Q: How does a binder grip a site that mixes polar groups, which need hydrogen-bond partners when buried, with oily side chains that need covering? The target is a Streptomyces DUF3558 domain-containing protein, and the binder is a nanobody, numbered sequentially along its chain.

Target: MRTRTITAAVTGATLLLALVACDPAAEPTTESKPSAPSSSQPAGLTAKKAAAGLADATGVKTLGDPQDNTAGCSQEAAGEKPHANDCSQLITTDTVSIYEFETPKVAAHWVKQMGKQQDWRQVDRFALAFGARDQALTSDERRDELTRALEALVAKE

Starting nanobody: QVQLQESGGGLVQPGGSLRLSCAASGFTFIDYWMSWVRQAPGEGREWVSSINGLGGRTYYADSVKGRFTIARDNVKNTLYLLMDSLKSDDTAVYYCARQVGKNDFRSWGQGTQVTVSS

Here is the predicted structure of the unmutated complex.
């Protein structure tokens, strides 16, 4: 048998190697073992982390009153049946709303649906939504800055 | 401050139509589910319809399915309820509400009276 993992090791590729890092052949299926419940997230950028990173990059403290409004765009978070076009997370701030979707395709769908009036700017699976902010609150220059900062954060994933 | 202002109610004959509007301000309208809730005289509040923030999904009470249409304009920050085939049982004050979860309504308008009478 070629599967050296032996035993229960690799479903969908990798086995469940509690023996883990003892794999000498460097099968790097180092899936982080989810050892904790909801606080153990996979590494990766989320809308919440993006809000913090954008605040740091622009010097706008917290972007202004950040609130998790995921229930506004996710049926599952609102206690309903999940839907294919649900957002994964939504952080609303005074400066911008940060939408996170499961895929860039879902993000693109919503950006197209909102049209130019809402000033949504897609970055990968995210959308920065500015249509509810006037120029005094979030100027065009600030919108460009936030968009570039999010592009940089996504590039570092 | 969150403000919701309903309008468009009135007196209409059975089988008639009305369009209710709700002007919203003081919050990021598109980020929230919005709902219509009605209250007939001497009755409790009855949920009528909801629409999610992005406007792709709509929900209706069984009593109004096929007759009422909820819609929103995220540019004008306005919620609508298009009511067709009105019946006397639709007589109520209609409220616009900001929904923050399933059956969790925060912020209400003052309501608009709809009266369906022959």
């Amino acid at each position: 048998m070629r599967t050296r993992t032996i035993t229960a090791a690799v479903t969908g590729a990798t086995l469940l190697l509690a023996l883990v890092a003892c794999d000498p052949a460097a099968e790097p299926t180092t899936e982080s073992k989810p050892s904790a419940p909801s606080s153990s997230q996979p590494a990766g950028l989320t809308a919440k982390k993006a809000a913090a990173g954008l605040a740091d990059a622009t010097g706008v403290k917290t972007l202004g009153d950040p609130q998790d409004n995921t229930a506004g765009c996710s049926q599952e978070a609102a206690g309903e049946k999940p839907h294919a076009n649900d957002c994964s997370q939504l952080i609303t701030t005074d400066t911008v709303s940060i939408y996170e979707f499961e895929t860039p395709k879902v993000a693109a769908h919503w950006v197209k649906q909102m049209g130019k009036q809402q000033d949504w700017r897609q970055v990968d699976r995210f959308a920065l939504a500015f249509g509810a902010r006037d120029q005094a609150l979030t100027s065009d220059e600030r919108r460009d800055e936030l968009t570039r900062a999010l592009e940089a954060l996504v590039a570092k994933e | 401050q969150v403000q919701l202002q309903e309008s468009g109610g009135g007196l209409v004959q059975p089988g008639g139509s009305l369009r209710l509007s709700c002007a919203a301000s003081g919050f990021t309208f598109i980020d929230y589910w919005m709902s219509w809730v009605r209250q007939a005289p001497g009755e409790g509040r009855e949920w009528v319809s909801s629409i999610n923030g992005l406007g792709g999904r709509t929900y209706y009470a069984d009593s109004v399915k096929g007759r009422f249409t909820i819609a929103r304009d995220n540019v004008k920050n306005t919620l609508y309820l298009l009511m067709d085939s009105l019946k006397s049982d639709d007589t109520a004050v209609y409220y616009c509400a900001r929904q923050v979860g399933k059956n969790d309504f925060r912020s209400w308008g003052q309501g608009t009276q709809v009266t369906v009478s022959s």

A: It can use both chemistries. In CDR1, binder Asp31 hydrogen-bonds to the target's strand residues Thr92, Ser97 and Tyr99. In CDR2, binder Leu54 nestles among target Tyr99, Phe101, Trp110, Met114 and Trp120. These structures and all effects on binding come from computation, not from experiments. Each mutant is built on the best design so far, called the reference.

Q: Is the G101F, K102W mutant a poorer binder than the reference?

A: Yes, it is predicted to be far poorer. In CDR3, Gly101 has no steady contact, while Lys102 forms a salt bridge with target Glu80. Tryptophan cannot supply that charge, but the mutant has no reliable placement, so the cause is uncertain.

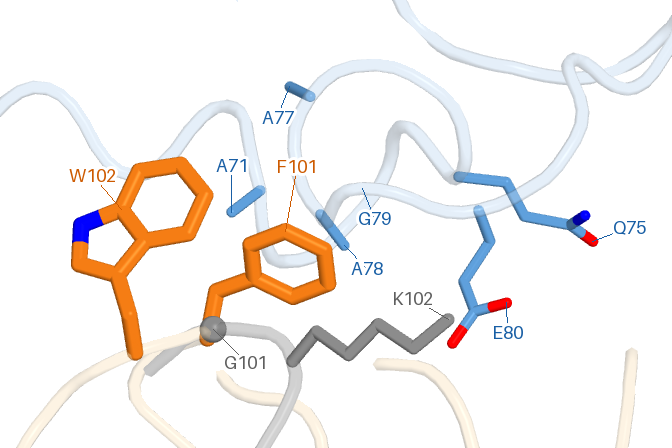
G101F and K102W overlaid on the earlier pose near target Ala78 and Glu80, with old side chains gray, new ones orange and target residues blue. Each close-up shows one of several predicted models, with close polar atoms joined by dashes; the text counts only contacts that most of the models share.

Q: Rank G55S with Y59S against the reference: which binds more strongly?

A: The mutant is predicted to be stronger and becomes the reference. In CDR2, Ser55 grazes target Trp110, while Ser59 gives up tyrosine's hydrogen bond to target Gln75. The binder shifts, and its Asn52 bonds to the backbone of target Gly72. These contacts do not clearly explain the gain.

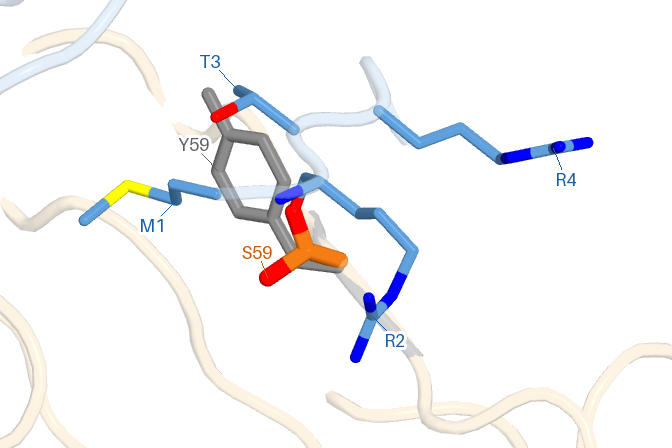
Y59S, with the old binder overlaid on the new pose, near target Met1, Arg2 and Arg4.

Q: Does G56W with T58Y strengthen the binder's hold?

A: No, computed binding stays roughly where it was, so neither is kept. Unlike glycine, Trp56 in CDR2 lies against target Gln75, His83 and Trp110, while position 58 still has no steady partner. Covering more surface need not pay.

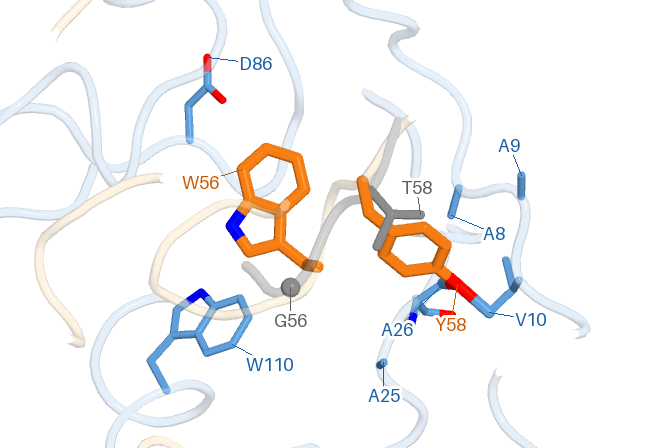
G56W and T58Y, with the old binder overlaid on the new pose, near target Asp86 and Trp110.

Q: Is the Y32F, S55E, R57E, S59Y mutant a poorer binder?

A: Yes, far poorer in the prediction, with no dependable pose. In the reference, binder Tyr32 hydrogen-bonds to target Asn69, and binder Arg57 to target Gln75 and His83. Removing a hydroxyl and reversing a charge may disrupt those bonds, but the four mutations cannot be separated.

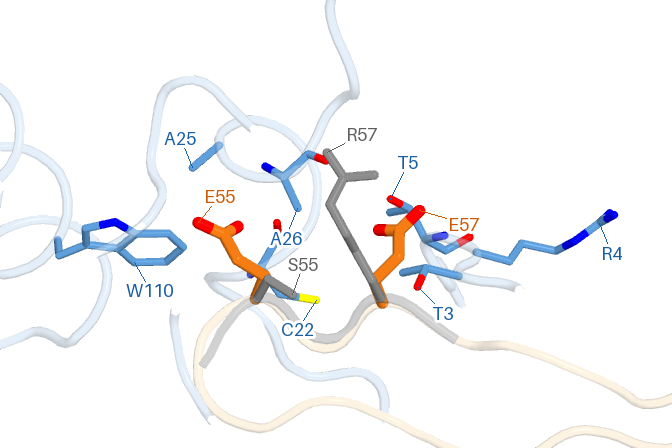
S55E and R57E overlaid on the earlier pose near target Arg4 and Trp110.

Q: Which binds more strongly, D31Q with S59H or the reference?

A: The reference is expected to. Binder Gln31 keeps aspartate's bonds to target Thr92 and Ser97 but trades Tyr99 for Asn69. Binder His59 reaches target Gln75 and Glu80, which serine does not. The binder sits differently, perhaps to accommodate the longer glutamine.

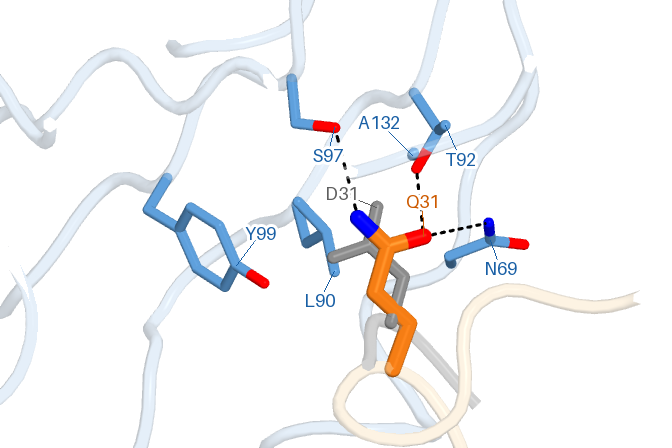
D31Q beside target Asn69, Thr92, Ser97 and Tyr99.

Q: Does I30V with R57Y strengthen binding?

A: No, predicted binding gets weaker. Binder Val30, like isoleucine, only brushes target Tyr99 and Met114. Binder Tyr57 rests against target Gln75 and Glu80 without arginine's hydrogen bonds to Gln75 and His83, suggesting that this polar patch prefers a flexible donor.

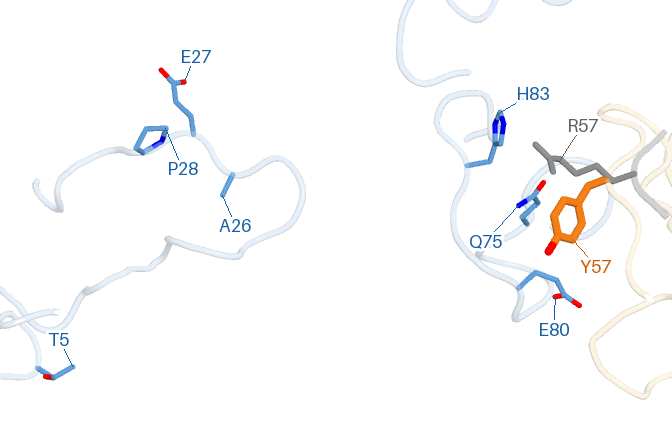
R57Y beside target Gln75, Glu80 and His83.

Q: Does S55Y with T58W make a poorer binder?

A: Yes, it is modelled as poorer. Where serine only skims target Trp110, Tyr55 lies against it and hydrogen-bonds to target Cys73, Asn85 and Asp86. Binder Trp58 finds no lasting contact. The pose shifts, and fitting the ring may cost more than its bonds return.

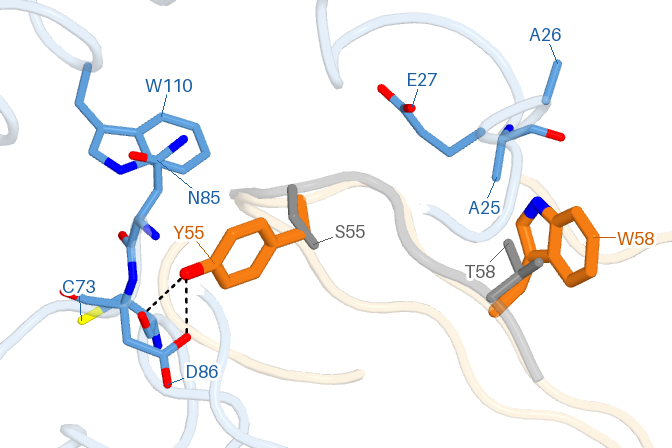
S55Y and T58W near target Cys73, Asn85, Asp86 and Trp110.

Q: How does D31Y with L54I rank against the reference?

A: The reference is predicted to bind far more strongly, and the mutant cannot be placed with confidence. A bulky ring may not fit binder Asp31's hydrogen-bond network, and isoleucine's earlier branch may spoil binder Leu54's fit against target Trp110, Met114 and Trp120.

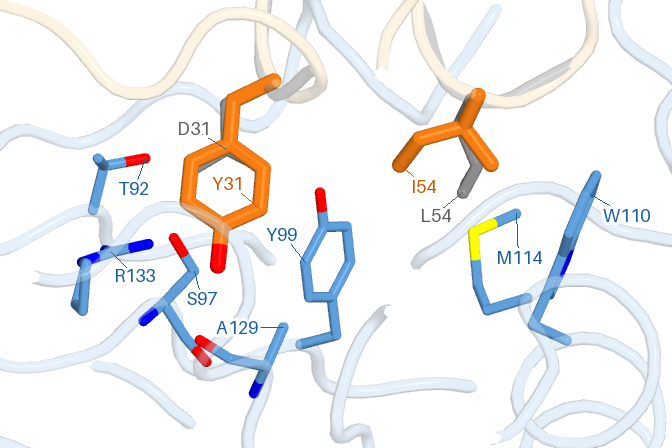
D31Y and L54I overlaid on the earlier pose near target Thr92, Tyr99 and Trp110.

Q: Does W33L with S59Y tighten the hold?

A: Yes, it strengthens computed binding, and both mutations carry forward. In CDR1, Leu33 exchanges tryptophan's bond to the backbone of target Ala71 for nonpolar contact with Ala71 and Ala78. Unlike serine, the restored Tyr59 leans on target Gln75 and Glu80. The binder shifts, and its Gly53 regains a backbone bond to target Gly72. Either mutation could be responsible.

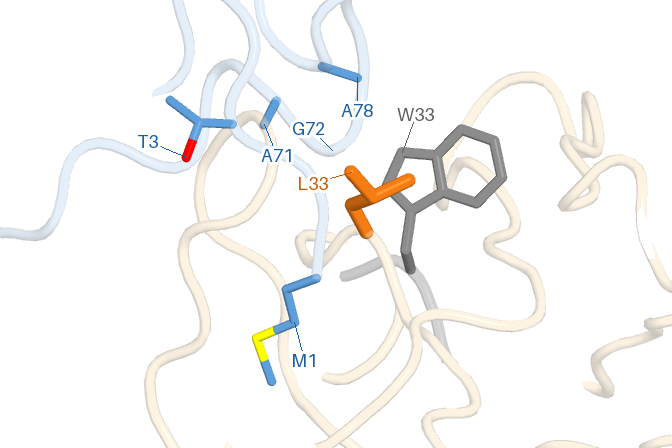
W33L beside target Ala71, Gly72 and Ala78.

Q: Is the T28S, F29L, D31E, S55G mutant a poorer binder?

A: Yes, it is predicted to be poorer. Binder Glu31 gains a salt bridge to target Arg133 but loses the bonds to Thr92 and Tyr99, so charge alone seems insufficient. Binder Ser28 eases off target Ala132, Gly55 gives up contact with target Trp110, and binder position 29 stays uninvolved.

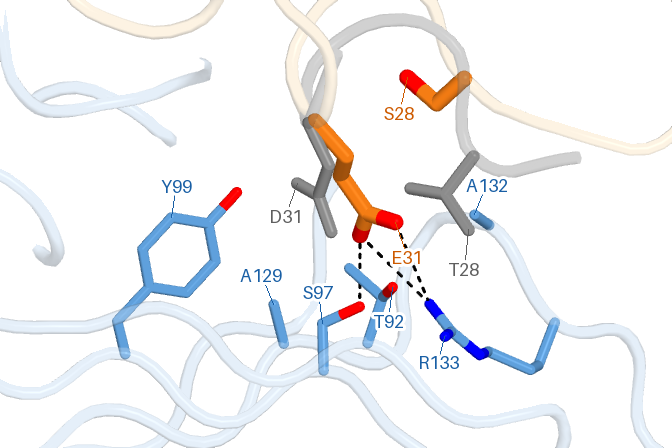
D31E and T28S, with the old binder overlaid on the new pose, near target Ser97, Ala132 and Arg133.

Q: Rank I30F, L33A, N52L and T58K together against the reference: which is stronger?

A: The mutant appears stronger in the prediction and becomes the reference. Binder Phe30 settles against target Met114, and binder Leu52 against target Gln75, where their predecessors make only glancing contact. Binder Ala33 withdraws from target Ala78, whose backbone now bonds to binder Gln99, while binder Lys58 has no steady partner. Closer nonpolar packing may help, though no mutation is isolated.

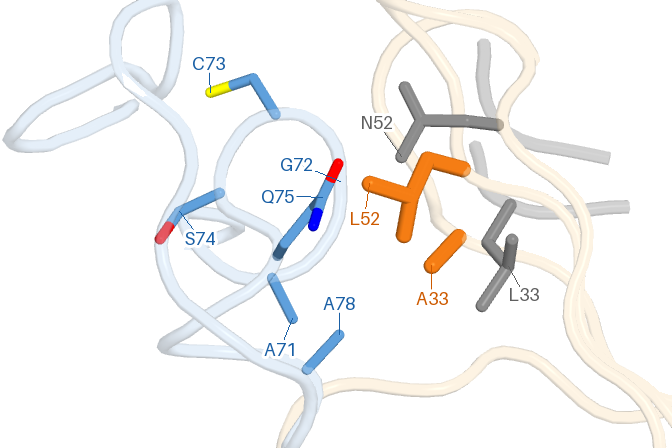
N52L and L33A beside target Ala71, Gln75 and Ala78.

Q: Does D31E with V100W strengthen binding?

A: No, modelled binding gets much weaker. Binder Glu31 keeps aspartate's hydrogen-bond partners, and Trp100 in CDR3, like valine, hardly meets the target. However, the pose shifts, parting binder Phe30 from target Met114 and breaking binder Tyr32's bond to target Asn69. Either larger side chain may displace its neighbours.

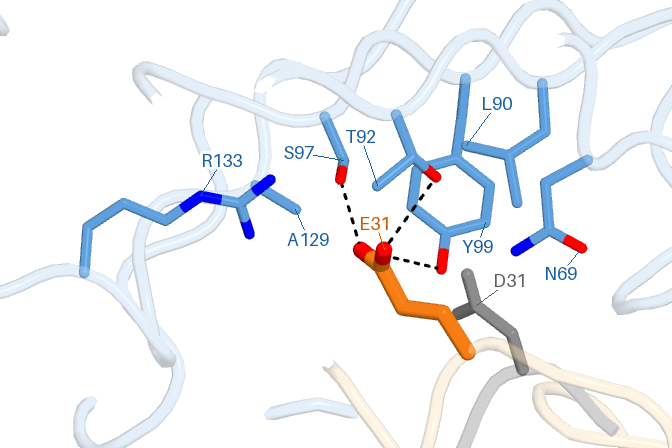
D31E beside target Asn69, Thr92, Ser97 and Tyr99.

Q: Is the A33L, L52S mutant a poorer binder?

A: No, it is predicted to be equivalent, and the reference stays. Binder Leu33 recovers its fit against target Ala71 and Ala78, while binder Ser52 loses leucine's contact with target Gln75. The effects may cancel.

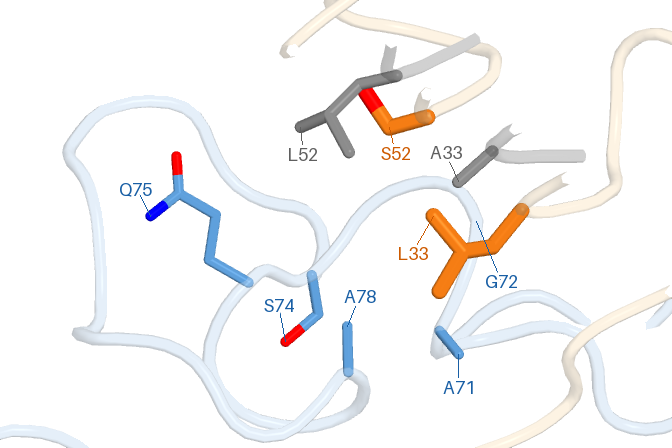
A33L and L52S beside target Ala71, Gln75 and Ala78.

Q: Which binds more strongly, D31I with G53Y or the reference?

A: The reference, by a wide computed margin. Binder Ile31 has no polar side chain to offer target Thr92, Ser97 and Tyr99. Binder Tyr53 keeps glycine's backbone bond and adds a bond to target Tyr99, but binder Leu54 slips off that ring. Stranded hydroxyls or crowding could explain the loss.

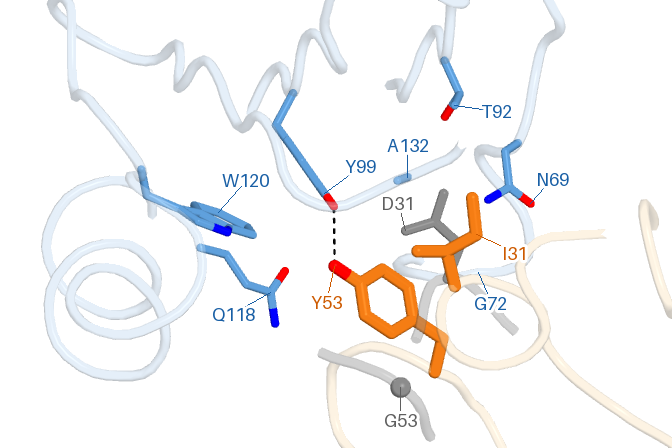
D31I and G53Y beside target Gly72, Thr92 and Tyr99.

Q: Does S55V with F105R strengthen the hold?

A: No, predicted binding falls sharply. Binder Val55 meets target Cys73 instead of Trp110, and Arg105 in CDR3 loses phenylalanine's nonpolar contact with target Ile6. The binder shifts, and its Tyr59 lets go of target Gln75. Either the branching or the new charge may be responsible.

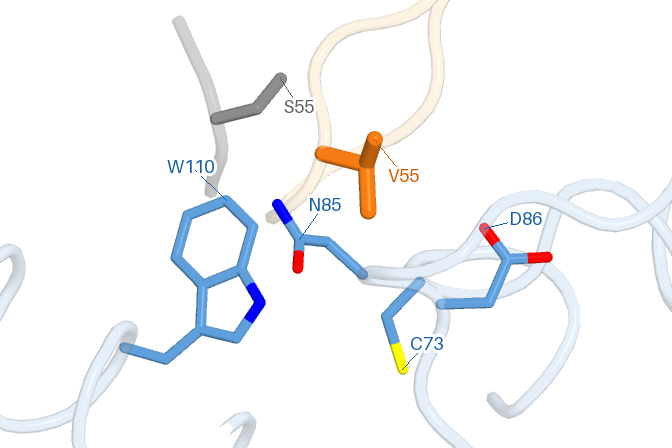
S55V beside target Cys73 and Trp110.

Q: Is the D31T, G101L mutant a poorer binder?

A: Yes, it is expected to be far poorer, and its pose is unresolved. Threonine may fail to reproduce binder Asp31's hydrogen bonds, and leucine may crowd target Ala71, Ala77 and Ala78, which binder Gly101 just skirts.

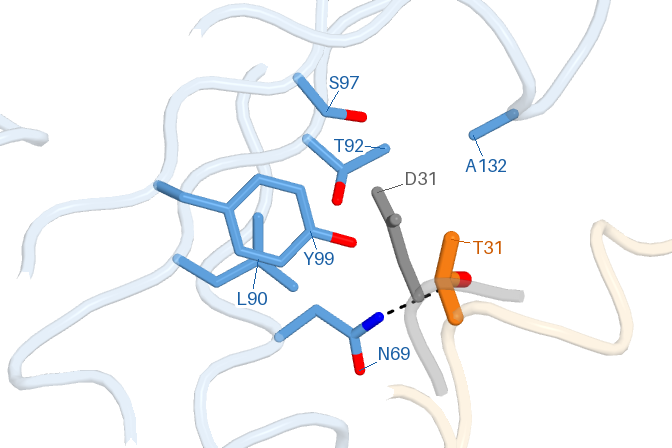
D31T beside target Thr92, Ser97 and Tyr99.

Q: How does L52E with K102R rank against the reference?

A: The reference is predicted to bind more strongly. Binder Arg102 keeps lysine's contact with target Gly79 and adds a bond to its backbone. Binder Glu52 loses leucine's snug fit on target Gln75, and binder Gln99 loses its bond to target Ala78, which together may outweigh that addition.

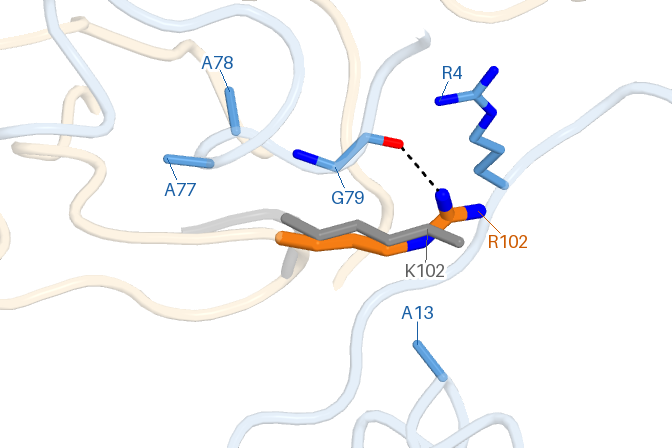
K102R beside target Ala78 and Gly79.

Q: Which design is best overall?

A: The one carrying I30F, W33A, N52L, G55S and T58K. It is predicted to bind far better than the starting nanobody, with a confidently modelled interface.

Final nanobody: QVQLQESGGGLVQPGGSLRLSCAASGFTFFDYAMSWVRQAPGEGREWVSSILGLSGRKYYADSVKGRFTIARDNVKNTLYLLMDSLKSDDTAVYYCARQVGKNDFRSWGQGTQVTVSS

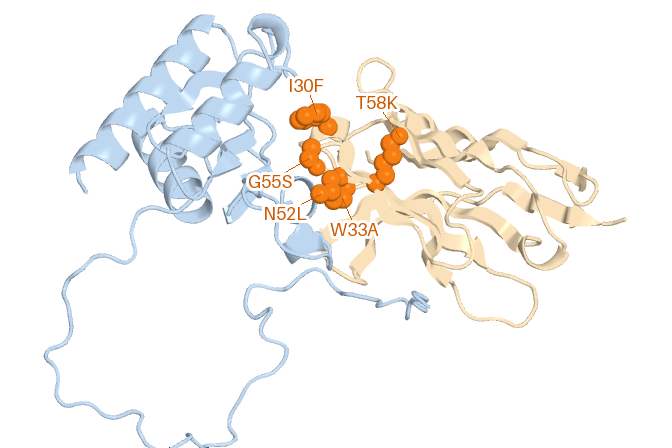
The final complex, with the target pale blue, the binder pale orange and side chains that differ from the start as orange spheres.

Q: What does this target want from a binder?

A: The predictions favor a short carboxylate, Asp31, facing the hydroxyls of target Thr92, Ser97 and Tyr99. Every mutant replacing it fares worse, although each also carries other mutations. They favor nonpolar side chains nearby: Leu54 in the target's aromatic cluster, Phe30 on target Met114, Leu52 on target Gln75 and, elsewhere, Phe105 on target Ile6. Binder Tyr32 supplies a hydrogen bond to target Asn69, and binder Arg57 and Tyr59 to target Gln75, though position 59 also tolerates serine.

Small residues appear to suit binder positions 53, 55 and 101, with serine favored at 55, while position 33 accepts alanine or leucine. The predictions argue against bulk at those three small positions, glutamate in CDR2 and replacing Arg57. Since the mutations come in groups, these preferences remain inferences, but added contacts alone are a poor guide to predicted binding.